# Side-chain swaps in an antibody against an Enterococcus MGA protein

The target is the M protein trans-acting positive regulator (MGA) HTH domain-containing protein from Enterococcus.

Target sequence: MVLFTHYTNKLEEFMLRKLLSSTSQKKLQLIEYLLNDSKTSFHELATKLSSSISAIKNYLIEIDSEFPFLEVQSDNFSLVSLQLRPFATLMDVYSHFWLILLHFNY

Starting antibody Fv, with VH and VL each numbered sequentially: VH: QVQLVQSGAEVKKPGASVKVSCRASGYGAYLKNVHWVRQAPGQGLEWMGWSNAYRGETNYTQKFQGRVTLTTDTSINTAYMELSRLRPDDTAVYYCARAVLRIGLRYTLDPWGQGTLVTVSS VL: QSVLTQPPSASGSPGQSVTISCTGTSNEIGSTNSISWYQHHPGKAPKLMIYEVSKRPSGVPDRFSGSKSGNTASLTVSGLQAEDEADYYCNSLKNSKRSVFGGGTKLTVL

Folding the sequences together gives this model.
């Protein structure tokens, strides 16, 4: 049961990444990074995602708007974090990207 | 473009309750962070409170604690402000506003609803 | 109940500049960049004019500008036009969860 669920989720994740636009792939990478590492600088994010600091800020604005169960936080101008609502998980992020894909392709 | 449309004017007697609705329209117009602000005749804007139904959180000005209830029905993208034990000095225009994140990663109130006049008279 | 301090009125002739002040505590103004200005014409919804102290949303003319020094934020309206006659409110909004408005300034265009 657990092993089958794990394979199914990995296959869905792989297929999702192949279907996402370049911009959406960057947003997904940004969400994954920030949910794994609590606080980080704009400079580090820009380096990790091979993007400008301006692009990182725009991605964060879009993430906050498009993902109602995520909240973007900045403790100061240099450090950023993401918070999930209680009991939400990374699977909710992947499911939401699928909803966005289906809406745009419909 | 996101729009907030509020319910119509209401006339209430002292001691009654009022429930004002605020519906968001437009693709991606989630009512995640909703603020309620009122303006009594001849007065300025007064912040009443905030709610986030996705996190199950609220925050109210002390003045309204115990009389105001802020809720959101996320399935129809509609926020509600209920004010109980109404008094004549609760006569005001009540606004909803969505808090949205801006480029400097700070929130602003944009857009606002058109306002709902609540008149409390005997 | 906290209220940011604004002058109750301001005025200027067409083409002139007017500055409206907004003073609060360090927690409300001095230590944060979450400062906004709203224009309010009677009978309409408030409109965002300035956010993050000095930034303009799309569609707001560049004759509206903002600044902050210490615990005082300022809105400057240059090249005054008749449609600028309105009430103006400063606002401090912290982490989307708590807000305080100024008392409002009625701007009259002479």
């Amino acid at each position: 049961m657990v092993l089958f669920t794990h394979y199914t989720n990995k296959l869905e994740e792989f297929m999702l990444r192949k279907l996402l636009s370049s911009t959406s792939q960057k947003k997904l990478q940004l969400i994954e990074y920030l949910l794994n590492d609590s606080k980080t600088s704009f400079h580090e994010l820009a380096t990790k995602l091979s993007s400008s600091i301006s692009a990182i800020k725009n991605y964060l604005i879009e993430i906050d708007s498009e993902f109602p169960f995520l909240e973007v936080q900045s403790d100061n101008f240099s450090l950023v974090s993401l918070q999930l609502r209680p009991f939400a998980t990374l699977m909710d992020v992947y499911s939401h990207f699928w909803l966005i894909l289906l809406h745009f392709n419909y | 473009q996101v729009q907030l449309v509020q319910s119509g004017a209401e006339v209430k007697k002292p001691g009654a309750s009022v429930k004002v609705s605020c519906r968001a329209s437009g693709y991606g117009a989630y009512l995640k962070n909703v603020h309620w602000v009122r303006q009594a005749p001849g007065q300025g804007l007064e912040w009443m409170g905030w709610s986030n139904a996705y996190r199950g959180e609220t925050n109210y000005t002390q003045k309204f604690q115990g009389r105001v209830t802020l809720t959101t029905d996320t399935s129809i993208n509609t926020a509600y402000m209920e004010l109980s034990r109404l008094r004549p000095d609760d006569t005001a225009v009540y606004y909803c506003a969505r808090a949205v994140l801006r480029i400097g990663l700070r929130y602003t109130l944009d857009p606002w609803g058109q306002g709902t006049l609540v008149t409390v008279s005997s | 109940q906290s209220v940011l301090t604004q002058p109750p009125s301001a005025s200027g002739s067409p083409g002139q500049s007017v500055t409206i002040s907004c003073t609060g505590t360090s927690n409300e103004i001095g230590s944060t960049n979450s400062i906004s200005w709203y224009q309010h014409h009677p009978g309409k919804a408030p409109k965002l004019m300035i956010y993050e102290v000095s930034k303009r949303p799309s569609g707001v003319p560049d004759r509206f500008s903002g600044s902050k020094s210490g615990n005082t934020a300022s809105l400057t309206v240059s090249g005054l036009q008749a449609e600028d006659e309105a009430d103006y409110y400063c606002n401090s909004l912290k982490n989307s969860k708590r807000s305080v408005f100024g008392g409002g300034t009625k701007l009259t265009v002479l």

All structures and outcomes here come from computed predictions, not from measurements.

## VH Lys32Val

This CDR-H1 swap is predicted to weaken binding greatly. VH Lys32 forms a salt bridge with target Asp64 and hydrogen-bonds to the target backbone at Asp64 and Leu70. Valine's short, uncharged side chain can do neither, which may explain why the variant has no reliable modelled pose.

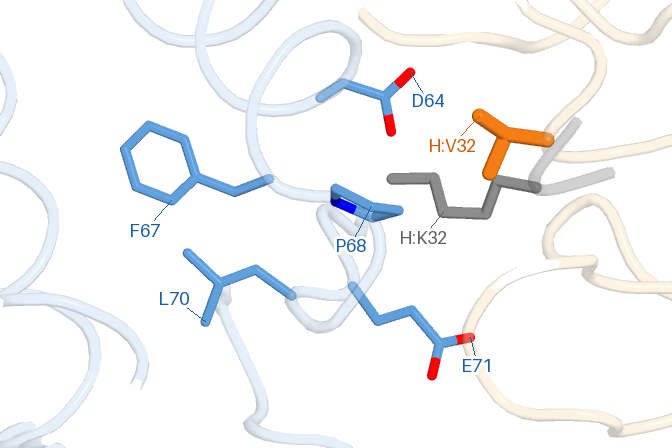
VH Lys32Val, with the old side chain gray, the new one orange, and target Asp64, Phe67, Pro68, Leu70 and Glu71 blue. Each close-up shows one of several predicted models, with close polar atoms joined by dashes; the text goes by what most predictions agree on, which may be fewer bonds.

## VH Tyr27Leu

Leucine here is predicted to weaken binding, so the starting design remains the current lead. VH Tyr27, in CDR-H1, rests against target His103. Losing that aromatic contact could be the cost, but the variant cannot be placed well enough to tell.

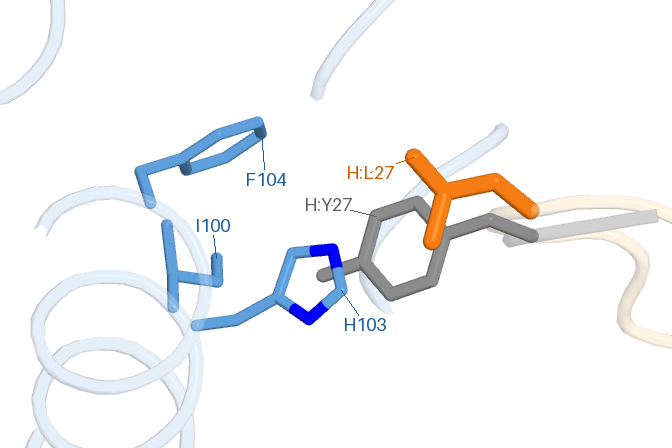
VH Tyr27Leu with target Ile100, His103 and Phe104.

## VH Tyr54Leu

This CDR-H2 swap is predicted to strengthen binding, and the variant becomes the current lead. Tyrosine touched target Pro68, whereas leucine lies against target Phe69, Leu70, Glu71 and Arg85.

VH Asn33 and Asn52 gain hydrogen bonds to target Glu71, and VH Lys32 reaches the backbone of target Phe67, although VH Arg55 loses its bond to the backbone of target Leu84. The benefit may come from this wider resettling.

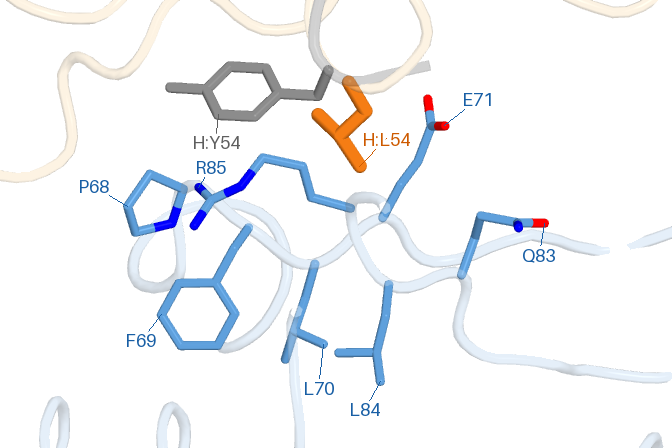
VH Tyr54Leu near target Pro68 to Glu71 and Arg85, with the old binder laid onto the new pose.

## VH Leu54Glu/Leu105Tyr

Together, these swaps are predicted to weaken binding sharply. The first puts an acid where leucine touched the acidic target Glu71. The second enlarges a CDR-H3 residue that fits against target Phe42, Leu60 and Ser74. Repulsion and crowding are both plausible, but no dependable pose emerges and neither swap is isolated.

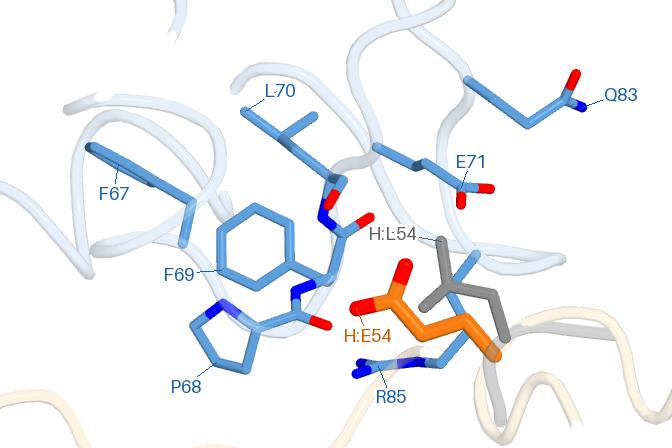
VH Leu54Glu, laid onto the earlier design's pose, near target Phe67 to Glu71 and Arg85.

## VH Arg55Asp

Reversing this CDR-H2 charge is predicted to weaken binding greatly. In the current lead, VH Arg55 simply leans on target Gln83, and with aspartate next to VH Leu54 the antibody's placement becomes uncertain. That modest contact does not explain so large a loss.

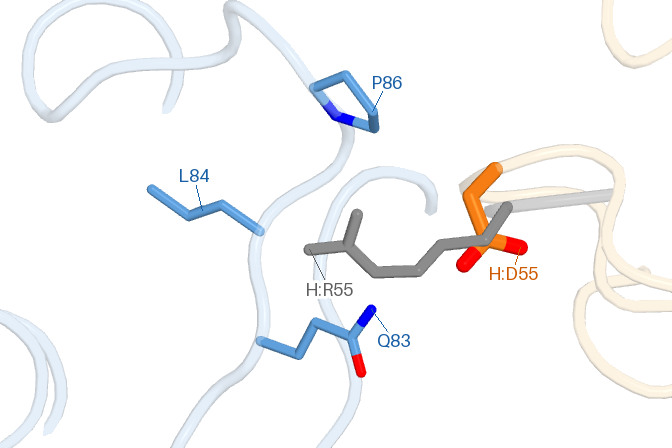
VH Arg55Asp with target Gln83, Leu84 and Pro86.

## VH Leu105Arg

Arginine at this position is predicted to weaken binding severely. It gives up leucine's contacts with target Phe42 and Leu60 and lies along target Ser74, Asp75 and Asn76, making hydrogen bonds there. VH Lys32 also loses its salt bridge to target Asp64. The new polar contacts apparently cannot repay these losses.

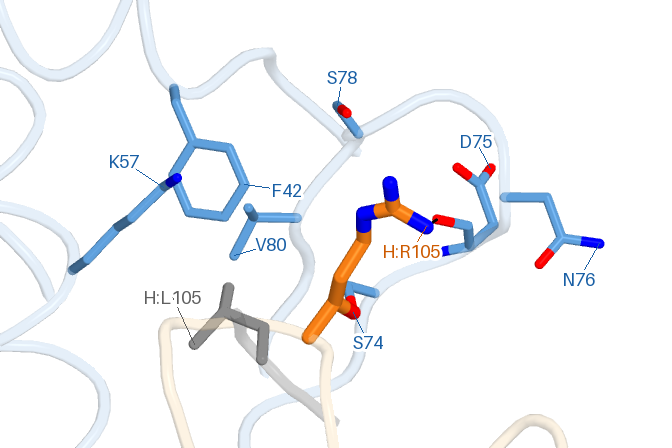
VH Leu105Arg with target Phe42, Lys57, Ser74, Asp75 and Asn76.

## VH Leu101Met

This CDR-H3 swap is predicted to weaken binding. Both side chains touch target Ile61, Asp64 and Val72, and VH Leu105 even gains contact with target Ile61, so the contacts leave the result unexplained. Methionine's greater flexibility is one possible cost.

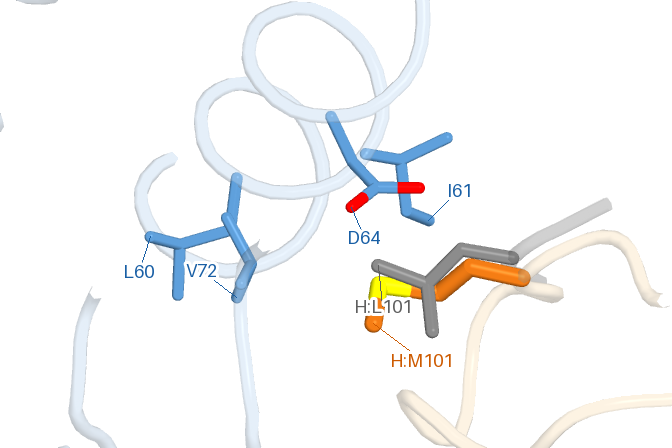
VH Leu101Met with target Leu60, Ile61, Asp64 and Val72.

## VH Arg55Asp/VL Ser31Gly

The pair is predicted to weaken binding greatly, and it yields no trustworthy pose. VH Arg55 touched target Gln83, while VL Ser31, in CDR-L1, had no consistent partner. The result resembles VH Arg55Asp alone, with no sign that glycine compensates.

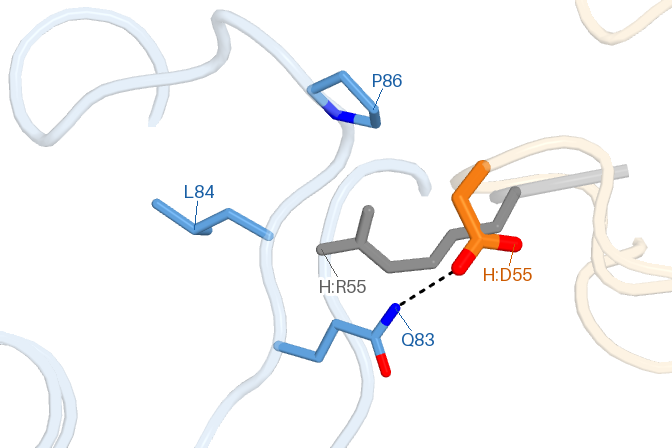
VH Arg55Asp from this pair, with target Gln83, Leu84 and Pro86.

## VH Leu54Tyr/Arg55Asp

Restoring tyrosine while introducing aspartate is predicted to strengthen binding, and both swaps pass into the current lead. VH Tyr54 keeps leucine's contacts with target Phe69 and Arg85 but trades Leu70 and Glu71 for Pro68 and Ala88. Where arginine touched target Gln83, VH Asp55 forms a salt bridge with target Arg85.

That target arginine also gains a salt bridge from VH Glu57 and packing from VH Asn52. VH Arg106 adds a hydrogen bond to target Ser74, while VH Asn33 and Asn52 lose theirs to target Glu71. Since the same aspartate fares badly beside VH Leu54, tyrosine may help seat the loop so that its acids reach target Arg85.

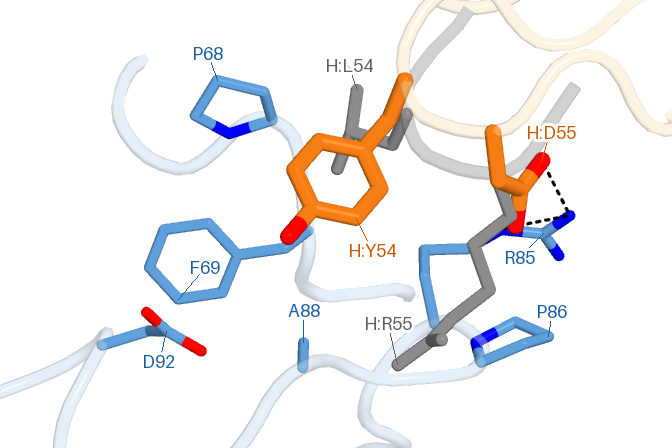
VH Leu54Tyr/Arg55Asp near target Pro68, Phe69, Arg85 and Ala88, with the old binder laid onto the new pose.

## VH Asn52Glu/Arg106His

This variant is predicted to weaken binding. VH Glu52 still touches target Arg85 but brings negative charge close to target Glu71. VH His106 only grazes target Ser74, where arginine hydrogen-bonded to Ser74 and Asp75. Either swap could be responsible.

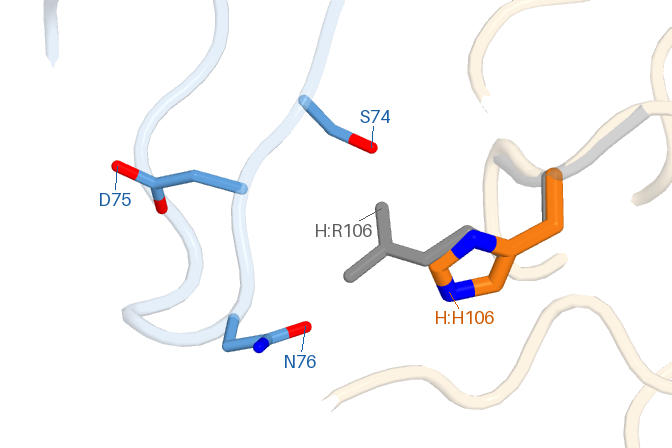
VH Arg106His with target Ser74, Asp75 and Asn76.

## VH Asp55Phe/Leu101Met

Combining these swaps is predicted to weaken binding. VH Phe55 spreads over target Phe69 to Glu71, Leu84 and Arg85, but forfeits the salt bridge. VH Met101 keeps leucine's partners. Methionine alone is unfavorable in an earlier variant, so the loss cannot be pinned on phenylalanine.

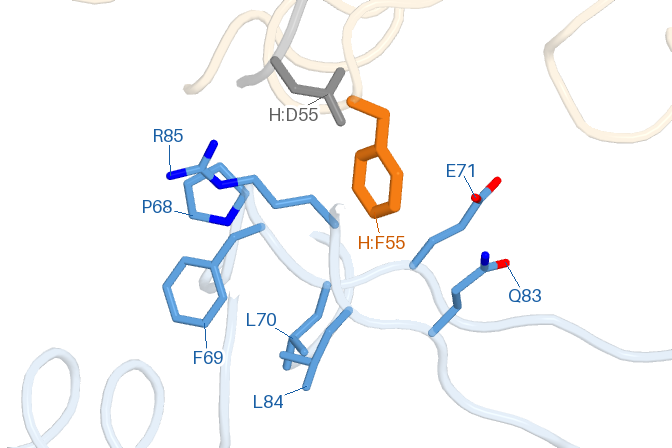
VH Asp55Phe with target Pro68 to Glu71 and Gln83 to Arg85.

## VH Asn52Lys

Lysine here is predicted to weaken binding sharply, leaving no convincing pose. VH Asn52 sits against target Arg85, so a longer, positive side chain may repel that arginine or compete for the antibody's nearby acids.

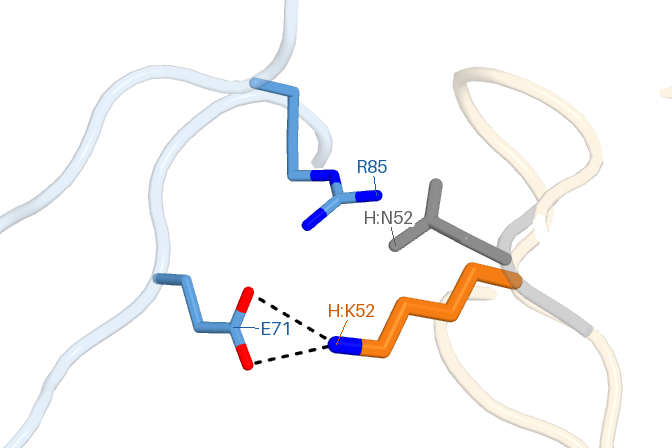
VH Asn52Lys with target Glu71 and Arg85.

## VH Leu101Arg/Tyr107Lys

Adding these positive charges to CDR-H3 is predicted to weaken binding greatly. VH Leu101 nestles against target Ile61, Asp64 and Val72, and VH Tyr107 hydrogen-bonds to that same aspartate. The variant's pose is unresolved, but opposite charge alone seems a poor substitute for this fit.

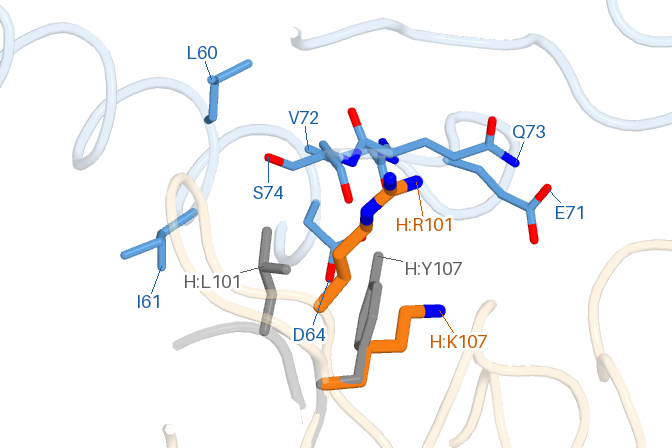
VH Leu101Arg/Tyr107Lys, laid onto the earlier design's pose, near target Leu60, Ile61, Asp64 and Val72.

## VH Tyr107Thr

Threonine is predicted to weaken binding. Tyrosine both touches and hydrogen-bonds to target Asp64, whereas threonine makes no lasting contact, probably because its hydroxyl cannot reach. The salt bridge between VL Lys97 and target Glu71 also disappears.

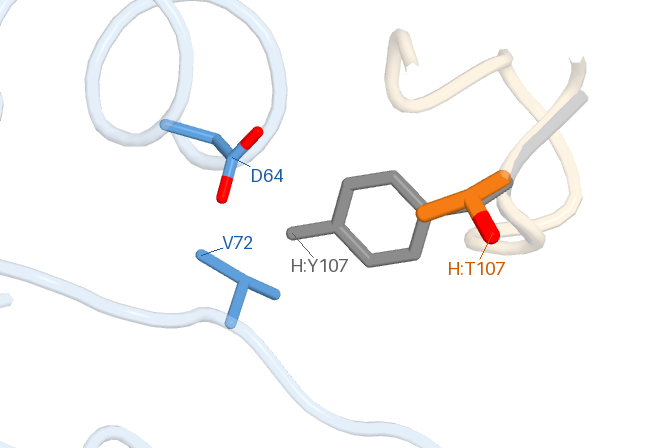
VH Tyr107Thr with target Asp64 and Val72.

## VH Arg106Leu

This swap is predicted to leave binding about unchanged, and the current lead keeps arginine. Leucine merely brushes target Ser74, dropping the hydrogen bonds to Ser74 and Asp75, so those bonds seem to add little. That hints, without proof, that glutamate is the problem in VH Asn52Glu/Arg106His.

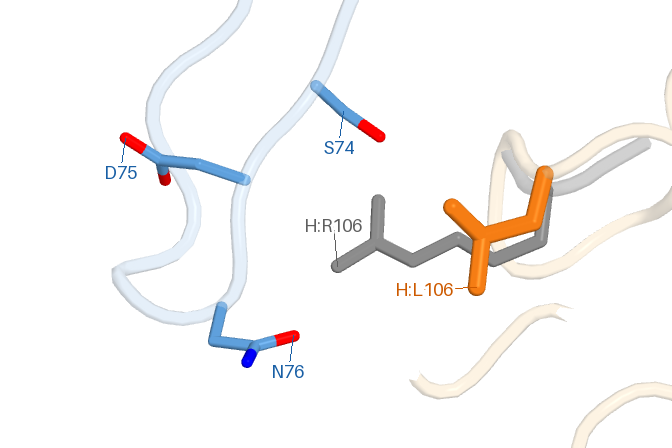
VH Arg106Leu with target Ser74, Asp75 and Asn76.

## VH Leu105Phe

The larger hydrophobic side chain is predicted to weaken binding. It retains target Phe42, Leu60 and Ser74 and adds Lys57, Ile61, Val72 and Phe77. However, VH Ile103 loses target Ile61, VH Arg106 loses its bond to the target Ser74 side chain, and VL Lys97 loses its salt bridge. The ring may gain its contacts by displacing its neighbours.

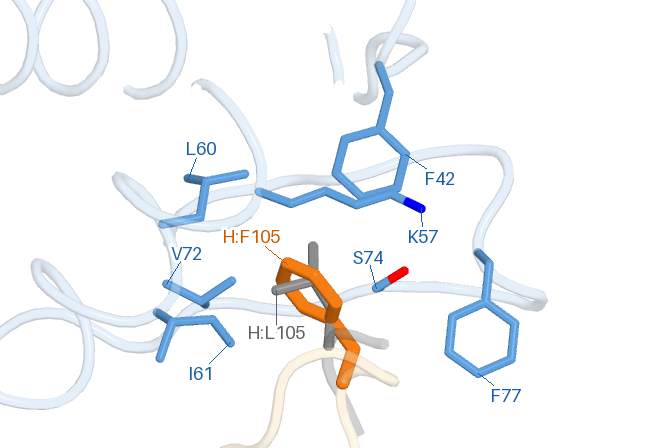
VH Leu105Phe with target Phe42, Lys57, Leu60, Ile61, Val72, Ser74 and Phe77.

## The final design

The best design overall is the VH Leu54Tyr/Arg55Asp variant. Because VH position 54 returns to tyrosine, it differs from the start only by VH Arg55Asp, which in this setting is predicted to strengthen binding greatly. Confidence in its modelled interface is moderate.

Final sequence: VH: QVQLVQSGAEVKKPGASVKVSCRASGYGAYLKNVHWVRQAPGQGLEWMGWSNAYDGETNYTQKFQGRVTLTTDTSINTAYMELSRLRPDDTAVYYCARAVLRIGLRYTLDPWGQGTLVTVSS VL: QSVLTQPPSASGSPGQSVTISCTGTSNEIGSTNSISWYQHHPGKAPKLMIYEVSKRPSGVPDRFSGSKSGNTASLTVSGLQAEDEADYYCNSLKNSKRSVFGGGTKLTVL

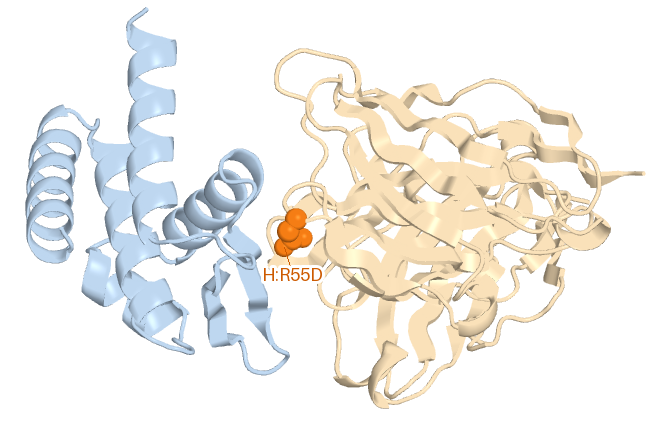
The final complex, with the target pale blue, the antibody pale orange and the VH Arg55Asp side chain as orange spheres.

## What this target wants from a binder

The predictions favor surrounding target Arg85 with acidic VH Asp55 and Glu57, neutral VH Asn52 and aromatic VH Tyr54. VH positions 54 and 55 are best chosen together, since aspartate is favored beside tyrosine and strongly disfavored beside leucine.

At target Asp64, they favor the long hydrogen-bond donors VH Lys32 and Tyr107. The target's hydrophobic surface of Phe42, Leu60, Ile61 and Val72 suits branched aliphatic side chains, supplied by VH Leu101, Ile103 and Leu105. VL Lys97 complements target Glu71, while VH position 106 tolerates leucine.

The predictions argue against shortening VH Lys32 or Tyr107, placing charge at VH 52, 101 or 105, and using leucine at VH 27, methionine at VH 101 or an aromatic ring at VH 105. Some of these warnings rest on paired swaps and are less certain.